Client: An aspartate on a target helix sits among the loops of my starting nanobody. The target is a bacterial DUF4062 domain-containing protein, possibly just one domain of it.

Target: MSIKKKYQVFISSTYSDLIDERAAATQCLLDNNCIPVGMEQFPASDMSQMDYIKRMLDDCDYYILILGGRYGSLDRDGVGFTEKEYDYAISKGIPVMSFVFDKPENLPAKNCESTDEMRGKFTEFRKKFAQINW

Starting nanobody: QVQLQESGGGLEQPGGSLRLSCATSGVDLSRYILGWYRQAPGKQRELVATFSSSGYIDYADFVEGRFTISRDNAKNTVYLQMNGLRPEDTAVYYCHAVDSGRPGSPPKFYWGQGTQVTVSS

Here is the predicted structure of the unmutated complex.
Amino acid sequence: MSIKKKYQVFISSTYSDLIDERAAATQCLLDNNCIPVGMEQFPASDMSQMDYIKRMLDDCDYYILILGGRYGSLDRDGVGFTEKEYDYAISKGIPVMSFVFDKPENLPAKNCESTDEMRGKFTEFRKKFAQINW
Amino acid sequence: QVQLQESGGGLEQPGGSLRLSCATSGVDLSRYILGWYRQAPGKQRELVATFSSSGYIDYADFVEGRFTISRDNAKNTVYLQMNGLRPEDTAVYYCHAVDSGRPGSPPKFYWGQGTQVTVSS
């Protein structure tokens, strides 16, 4: 009897503004016999958030980015965790699928960054996806 | 065209140091993630360190604080300072680049020719 391999898929996004989107992506993956992985499974431990992300991504077959209107929480070096996850996935050669909200200016203010600094970081990160057709 | 040229490899004793350099051309340092992989004989190529366009730096666990990646954007050059060398660091070290502005398809890696690092046992 052979055991079919299930693909592991990392879901990367800001969390509080995209709860429904993350849940929909998770359910879609489960319905297609994939194993969704993300920060929802990060244990409280001595392990850093980036150490956890790297360990999970090293075992993932695919990476999904959902980009709404927020850049997200910064690590100590001033770079956001979502961008670090993306950069790491790219550097490992993991196939990336991106779901980028088309008109972030139409989002409610609560789902957007509130400072000029953070809006600038969001805008620069979003530029990486400006010519994506899907 | 993306071109990557490594230099600085050589023979060293355990505990010694080497500085690897990677000259880049055709690489937009504001978009590309640059870094180093290594491949020991009979083993798969493995990530050593990366330096992203956002300034994020990542190291493999086996580095254990011994290596430092840096870049000089004016010279289009990436460096790997290797201290505390061990015999298990013996490998061909490859500079690599990947365009982080091209999601949605498998990322394309660009590789240099490699530079040999040998640490005597």

Consultant: That is the target's D87, numbering each chain sequentially rather than by an antibody scheme. Every structure and binding effect we discuss is computed, not measured.

Client: Replacements are always in the binder. In CDR3, S100 hydrogen-bonds to the target's Y86 and K128, P107 rests on I90 and G93, and F109 covers S91, K92 and G93. Is binding lost with S100Y/P107I/F109R?

Consultant: No, a gain is predicted, making this the running best. Y100 packs against target Y86 and K128 and hydrogen-bonds to D87 and K128. R109 bonds to the I90 backbone, while I107 makes little contact. The pose shifts, and binder P103 stops packing on F129 and I132. Tyrosine's ring and hydroxyl plausibly suit this mixed surface, but no replacement can be credited alone.

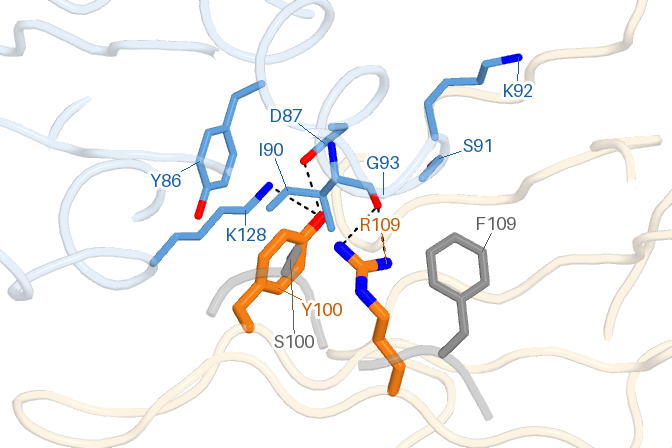
S100Y and F109R near target Y86, D87, I90 and K128, with old side chains gray, new ones orange and target residues blue. Dashes in these pictures mark polar contacts in a single prediction; some don't hold up in repeat predictions, and the text doesn't count them.

Client: I33 in CDR1 lies against target D87 and I90. D58 in CDR2 forms a salt bridge with K54 and touches Y88, and Y100 spans Y86, D87 and K128. Would you keep I33R/D58Y/Y100S or drop it?

Consultant: Drop it; predicted binding suffers badly, and no reliable pose emerges. Removing a charge pair and the ring at 100 while putting a charge beside hydrophobic I90 could all contribute.

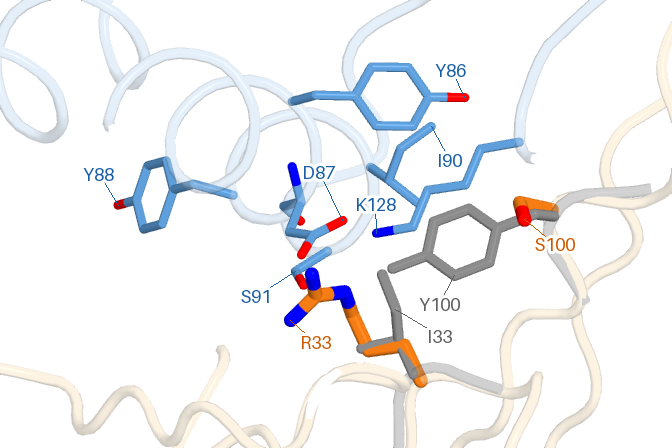
Y100S and I33R overlaid on the earlier pose, near target Y86, D87, I90 and K128.

Client: In CDR2, S53 grazes target K128, and D58 pairs with K54. Weaker or stronger: the binder with S53P/D58A?

Consultant: Much weaker, by prediction, with no dependable placement. Alanine cannot form the salt bridge, and proline may distort the loop.

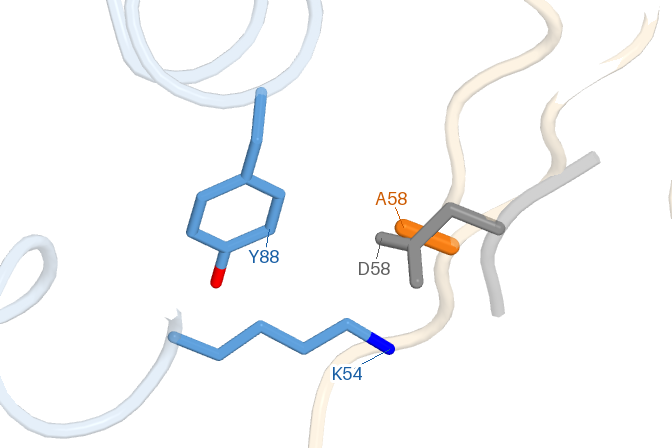
D58A beside target K54 and Y88.

Client: Y56 in CDR2 leans on target K84, while G104 in CDR3 has no lasting contact. How does Y56S/G104N rank against the running best?

Consultant: The running best is predicted to bind far more strongly; the candidate's position is unresolved. Serine probably cannot cover the lysine's hydrocarbon stem as a ring does, and losing glycine may restrict CDR3.

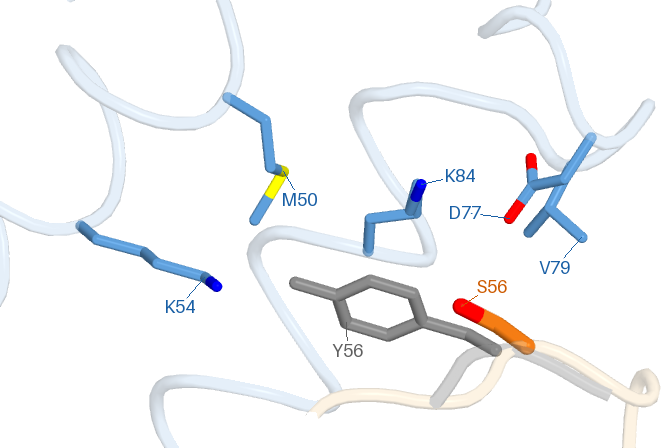
Y56S near target K54, V79 and K84.

Client: Back in CDR1, I33 contacts target D87 and I90, and L34 has no steady partner. Does I33L/L34T reduce the binder's hold?

Consultant: No, the modelled hold becomes firmer, and this is now the running best. L33 packs against target I90 and S91, and T34 stays out of contact. Binder S52 loses its hydrogen bond to D87, and D58 its packing on Y88. Leucine may fit the helix better, but the contacts don't clearly explain the gain.

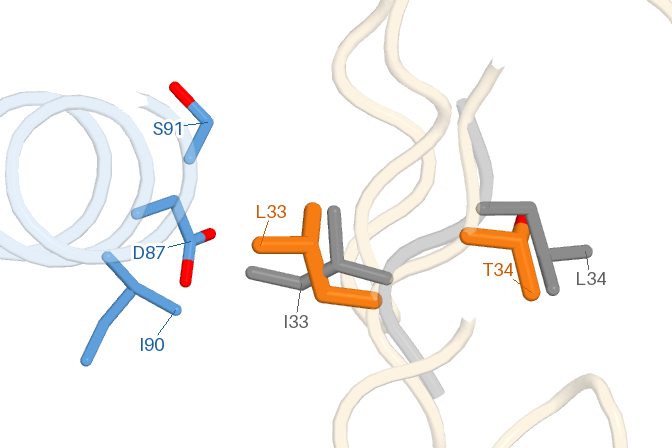
I33L and L34T with target D87, I90 and S91.

Client: L33 now sits on target I90 and S91. T50 in CDR2 skims S91, and R102 in CDR3 skims F129 and A130. Is binding lost with L33R/T50S/R102T?

Consultant: Yes, predicted binding declines steeply, leaving no trustworthy pose. Both candidates with arginine at 33 fare poorly, suggesting that the spot prefers a hydrophobic side chain, though both carry other replacements.

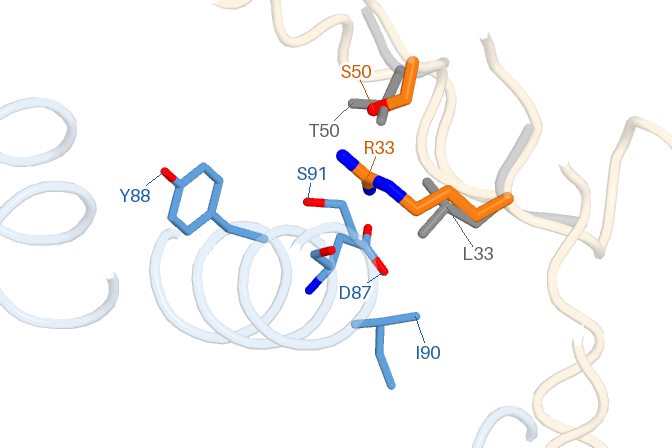
L33R and T50S overlaid on the earlier pose, near target D87, I90 and S91.

Client: In CDR3, P103 only brushes target F129 and A130, and I107 brushes Y86 and I90. Keep or drop P103Y/I107N?

Consultant: Drop it; computed binding suffers greatly. Yet Y103 packs on target V100 and F129, with a backbone hydrogen bond to F129, while N107 grazes I90. Binder L33 and S52 gain contacts with D87, and R102 with Q131. These additions don't explain the decline; perhaps proline's rigidity matters to the loop.

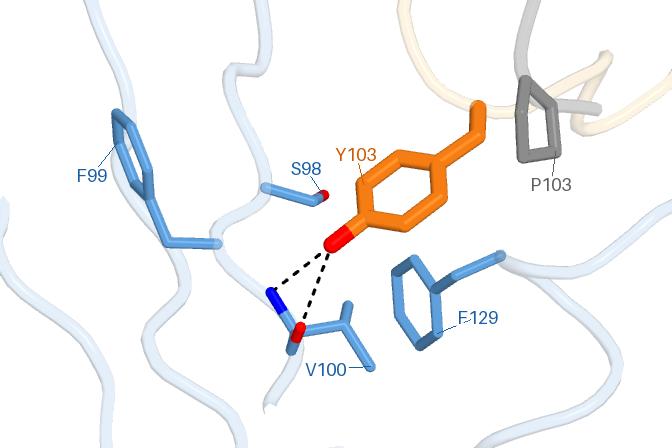
P103Y near target S98, V100 and F129, with the old binder overlaid on the new pose.

Client: Along CDR2, S52 touches target D87, S53 hydrogen-bonds to K128, and Y56 covers V79 and K84. Is S52K/S53N/Y56R weaker or stronger?

Consultant: Far weaker in the prediction, without a credible pose. Long, positive side chains may crowd this lysine-bearing surface, and the tyrosine's packing is given up too.

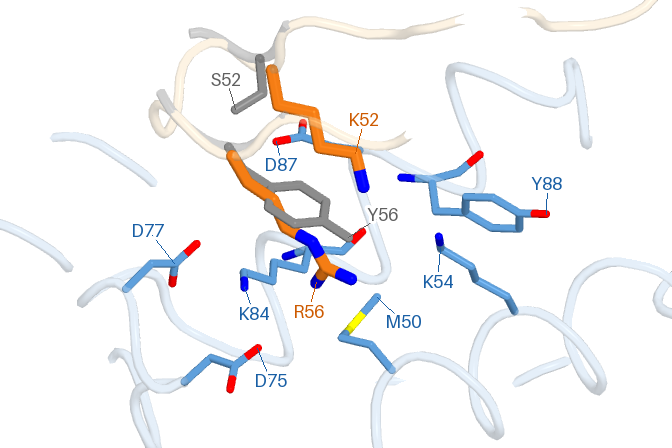
Y56R and S52K overlaid on the earlier pose, near target K54, K84 and D87.

Client: T50 lightly touches target S91. In CDR3, G101 skims the stretch from K127 to A130, and R102 skims F129 and A130. Which binds more strongly, T50N/G101N/R102Q or the running best?

Consultant: The running best, by a wide predicted margin. N50 hydrogen-bonds to target S91, N101 bonds to the K127 and K128 backbone, and Q102 grazes A130. Binder S52 and D58 regain their lost contacts, but Y100 loses its bond to K128. New hydrogen bonds need not repay the cost of displacing water, though the cause here is unclear.

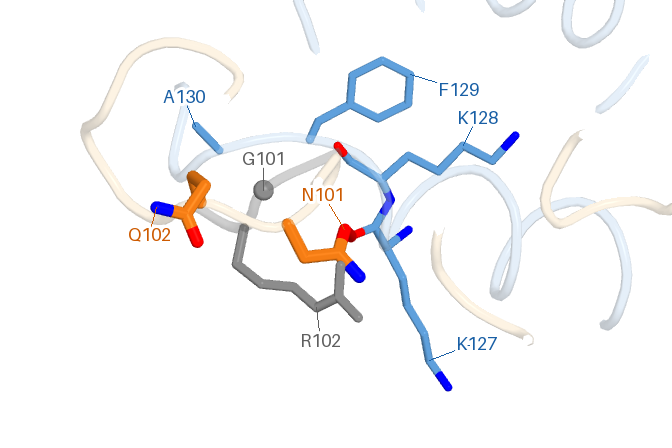
G101N and R102Q beside target K127, K128, F129 and A130.

Client: S54 in CDR2 just reaches target V79, E83 and D87, while G101 and P103 hover near F129 and A130. Does S54R/G101S/P103V loosen the hold?

Consultant: Yes, the expected hold is greatly reduced. R54 packs on target V79, forms a salt bridge with E83 and bonds to the K121 backbone, but also approaches K121's positive charge. S101 and V103 make little contact, and binder S52 and S53 lose their interactions with D87 and K128. Repulsion and a disturbed CDR2 may outweigh the new bridge.

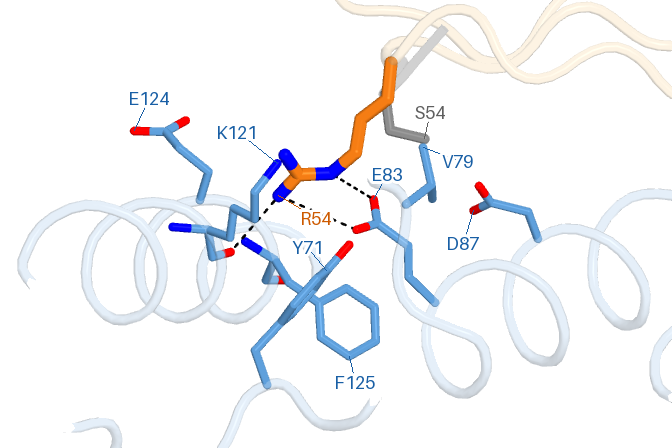
S54R among target V79, E83, D87 and K121.

Client: T50 skims target S91, while Y100 packs against Y86, D87 and K128, hydrogen-bonding to the last two. Is binding lost with T50Q/Y100D?

Consultant: Yes, it falls sharply in the model, and no pose is convincing. Aspartate lacks the ring and would bring negative charge near target D87, a likely mismatch.

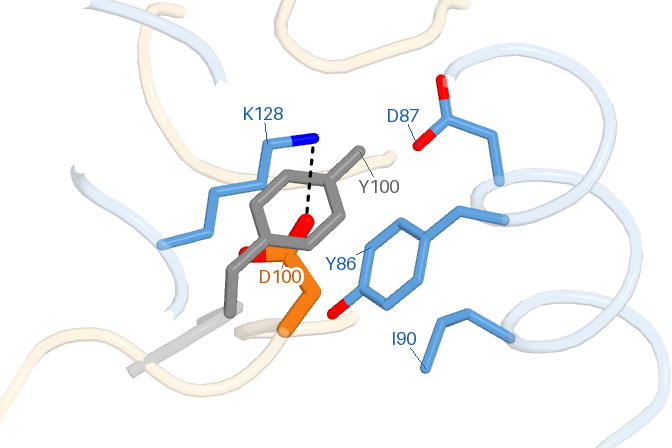
Y100D near target Y86, D87, I90 and K128.

Client: Y56 covers target V79 and K84, Y100 spans Y86, D87 and K128, and G104 has no steady partner. Would you keep Y56A/Y100E/G104Y?

Consultant: Drop it; predicted binding is far poorer, with the placement uncertain. Glutamate might seem a partner for target K128, but D87 is also close, and both tyrosines' packing is sacrificed.

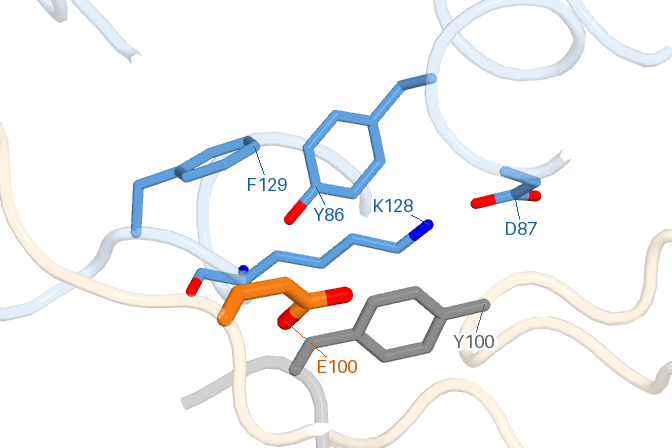
Y100E near target Y86, D87, K128 and F129.

Client: D28 in CDR1 makes no stable contact, S53 bonds to target K128, and Y100 bonds to D87 and K128. Weaker or stronger with D28T/S53T/Y100P?

Consultant: Much weaker, as computed, and the complex is poorly defined. Proline is uncharged, so repulsion cannot account for every decline involving position 100. Losing tyrosine's reach and hydroxyl is a plausible common thread.

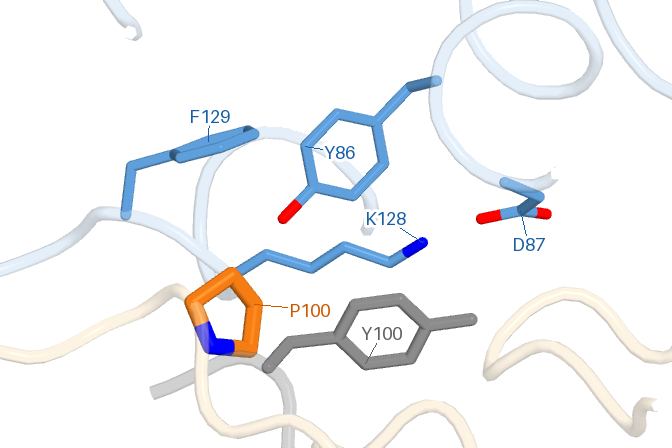
Y100P near target Y86, D87, K128 and F129.

Client: S53 and Y100 both hydrogen-bond to target K128, and Y56 rests on V79 and K84. Where does S53W/Y56Q/Y100D rank?

Consultant: The running best is predicted to bind much more strongly, and the candidate has no clear pose. Both tyrosines go again, and tryptophan may be too bulky for the serine's place.

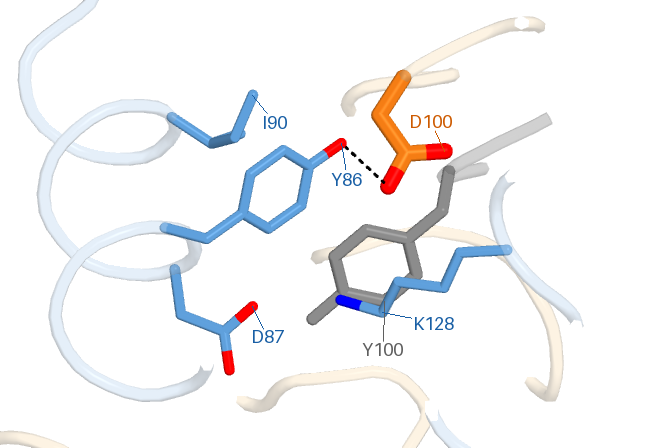
Y100D with target Y86, D87, I90 and K128.

Client: Neither I57 in CDR2 nor D99 in CDR3 steadily contacts the target, and I107 brushes its Y86 and I90. Does I57T/D99G/I107N reduce the hold?

Consultant: No, the predicted hold becomes firmer, so this becomes the running best. N107 hydrogen-bonds to target Y86, while T57 and G99 stay out of contact. The pose shifts: binder S54 bonds to E83 and K128, and L33 packs on D87, though S52 eases off D87 and Y100 loses its K128 bond. Since I107N also appears in the much poorer P103Y candidate, its value probably depends on context. Glycine at 99 may let the loop settle differently.

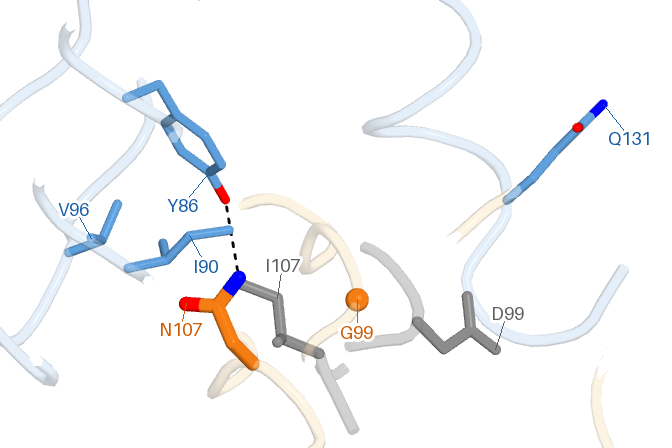
I107N and D99G with target Y86, I90, V96 and Q131.

Client: In this pose, R31 in CDR1 lies against target W134, S52 grazes D87, and P103 packs on the strand residues S98 and V100. Is binding lost with R31Y/S52K/P103D?

Consultant: Yes, a large decline is predicted, with no reliable pose. Aspartate likely suits the hydrophobic target V100 poorly, and lysine may not fit at 52 despite the nearby acid.

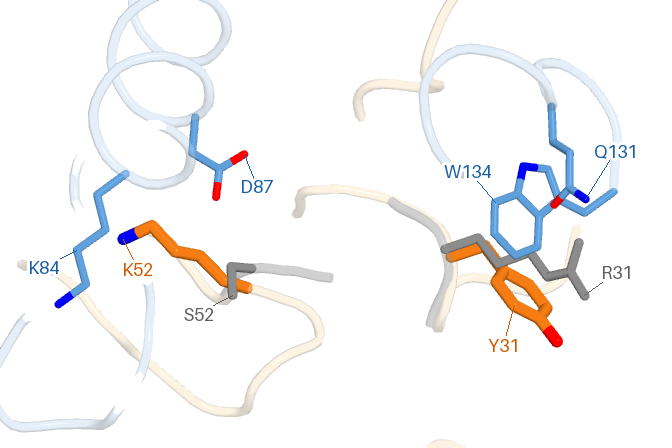
R31Y and S52K overlaid on the earlier pose, near target K84, D87 and W134.

Client: Which design is best overall?

Consultant: The one carrying I33L/L34T/I57T/D99G/S100Y/P107N/F109R. It is predicted to bind far better than the start, with a confidently modelled interface.

Final nanobody: QVQLQESGGGLEQPGGSLRLSCATSGVDLSRYLTGWYRQAPGKQRELVATFSSSGYTDYADFVEGRFTISRDNAKNTVYLQMNGLRPEDTAVYYCHAVGYGRPGSPNKRYWGQGTQVTVSS

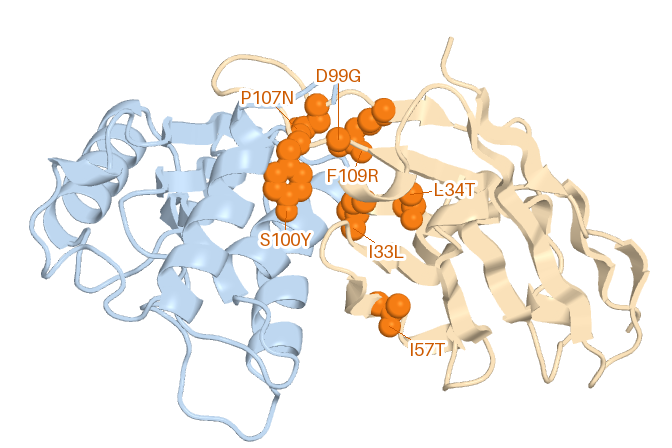
The whole final complex, with the target pale blue, the binder pale orange and side chains differing from the start as orange spheres.

Client: What does this target want from a binder?

Consultant: The predictions favor a close fit along the target helix from E83 to S91. Tyrosine at binder position 100 packs on Y86, I90, F125, K128 and F129 and hydrogen-bonds to D87. Tyrosine at 56 covers V79 and K84 and also bonds to D87. Aliphatic side chains, L33 and V98, meet I90.

Around that core, they favor small hydroxyl side chains at binder positions 53 and 54 for target K128 and E83, and aspartate at 58 for K54. Binder N107 bonds to Y86, while framework Y37 and R109 bond to the backbone of S91 and I90. At the edges, binder R31 meets W134, R102 meets I132, and P103 rests on the strand.

Replacements always come in groups here, so individual preferences remain inferences. Still, the predictions argue against losing Y56, Y100, D58 or P103, placing long positive side chains at 33, 52 or 54, and adding contacts at the expense of the overall fit.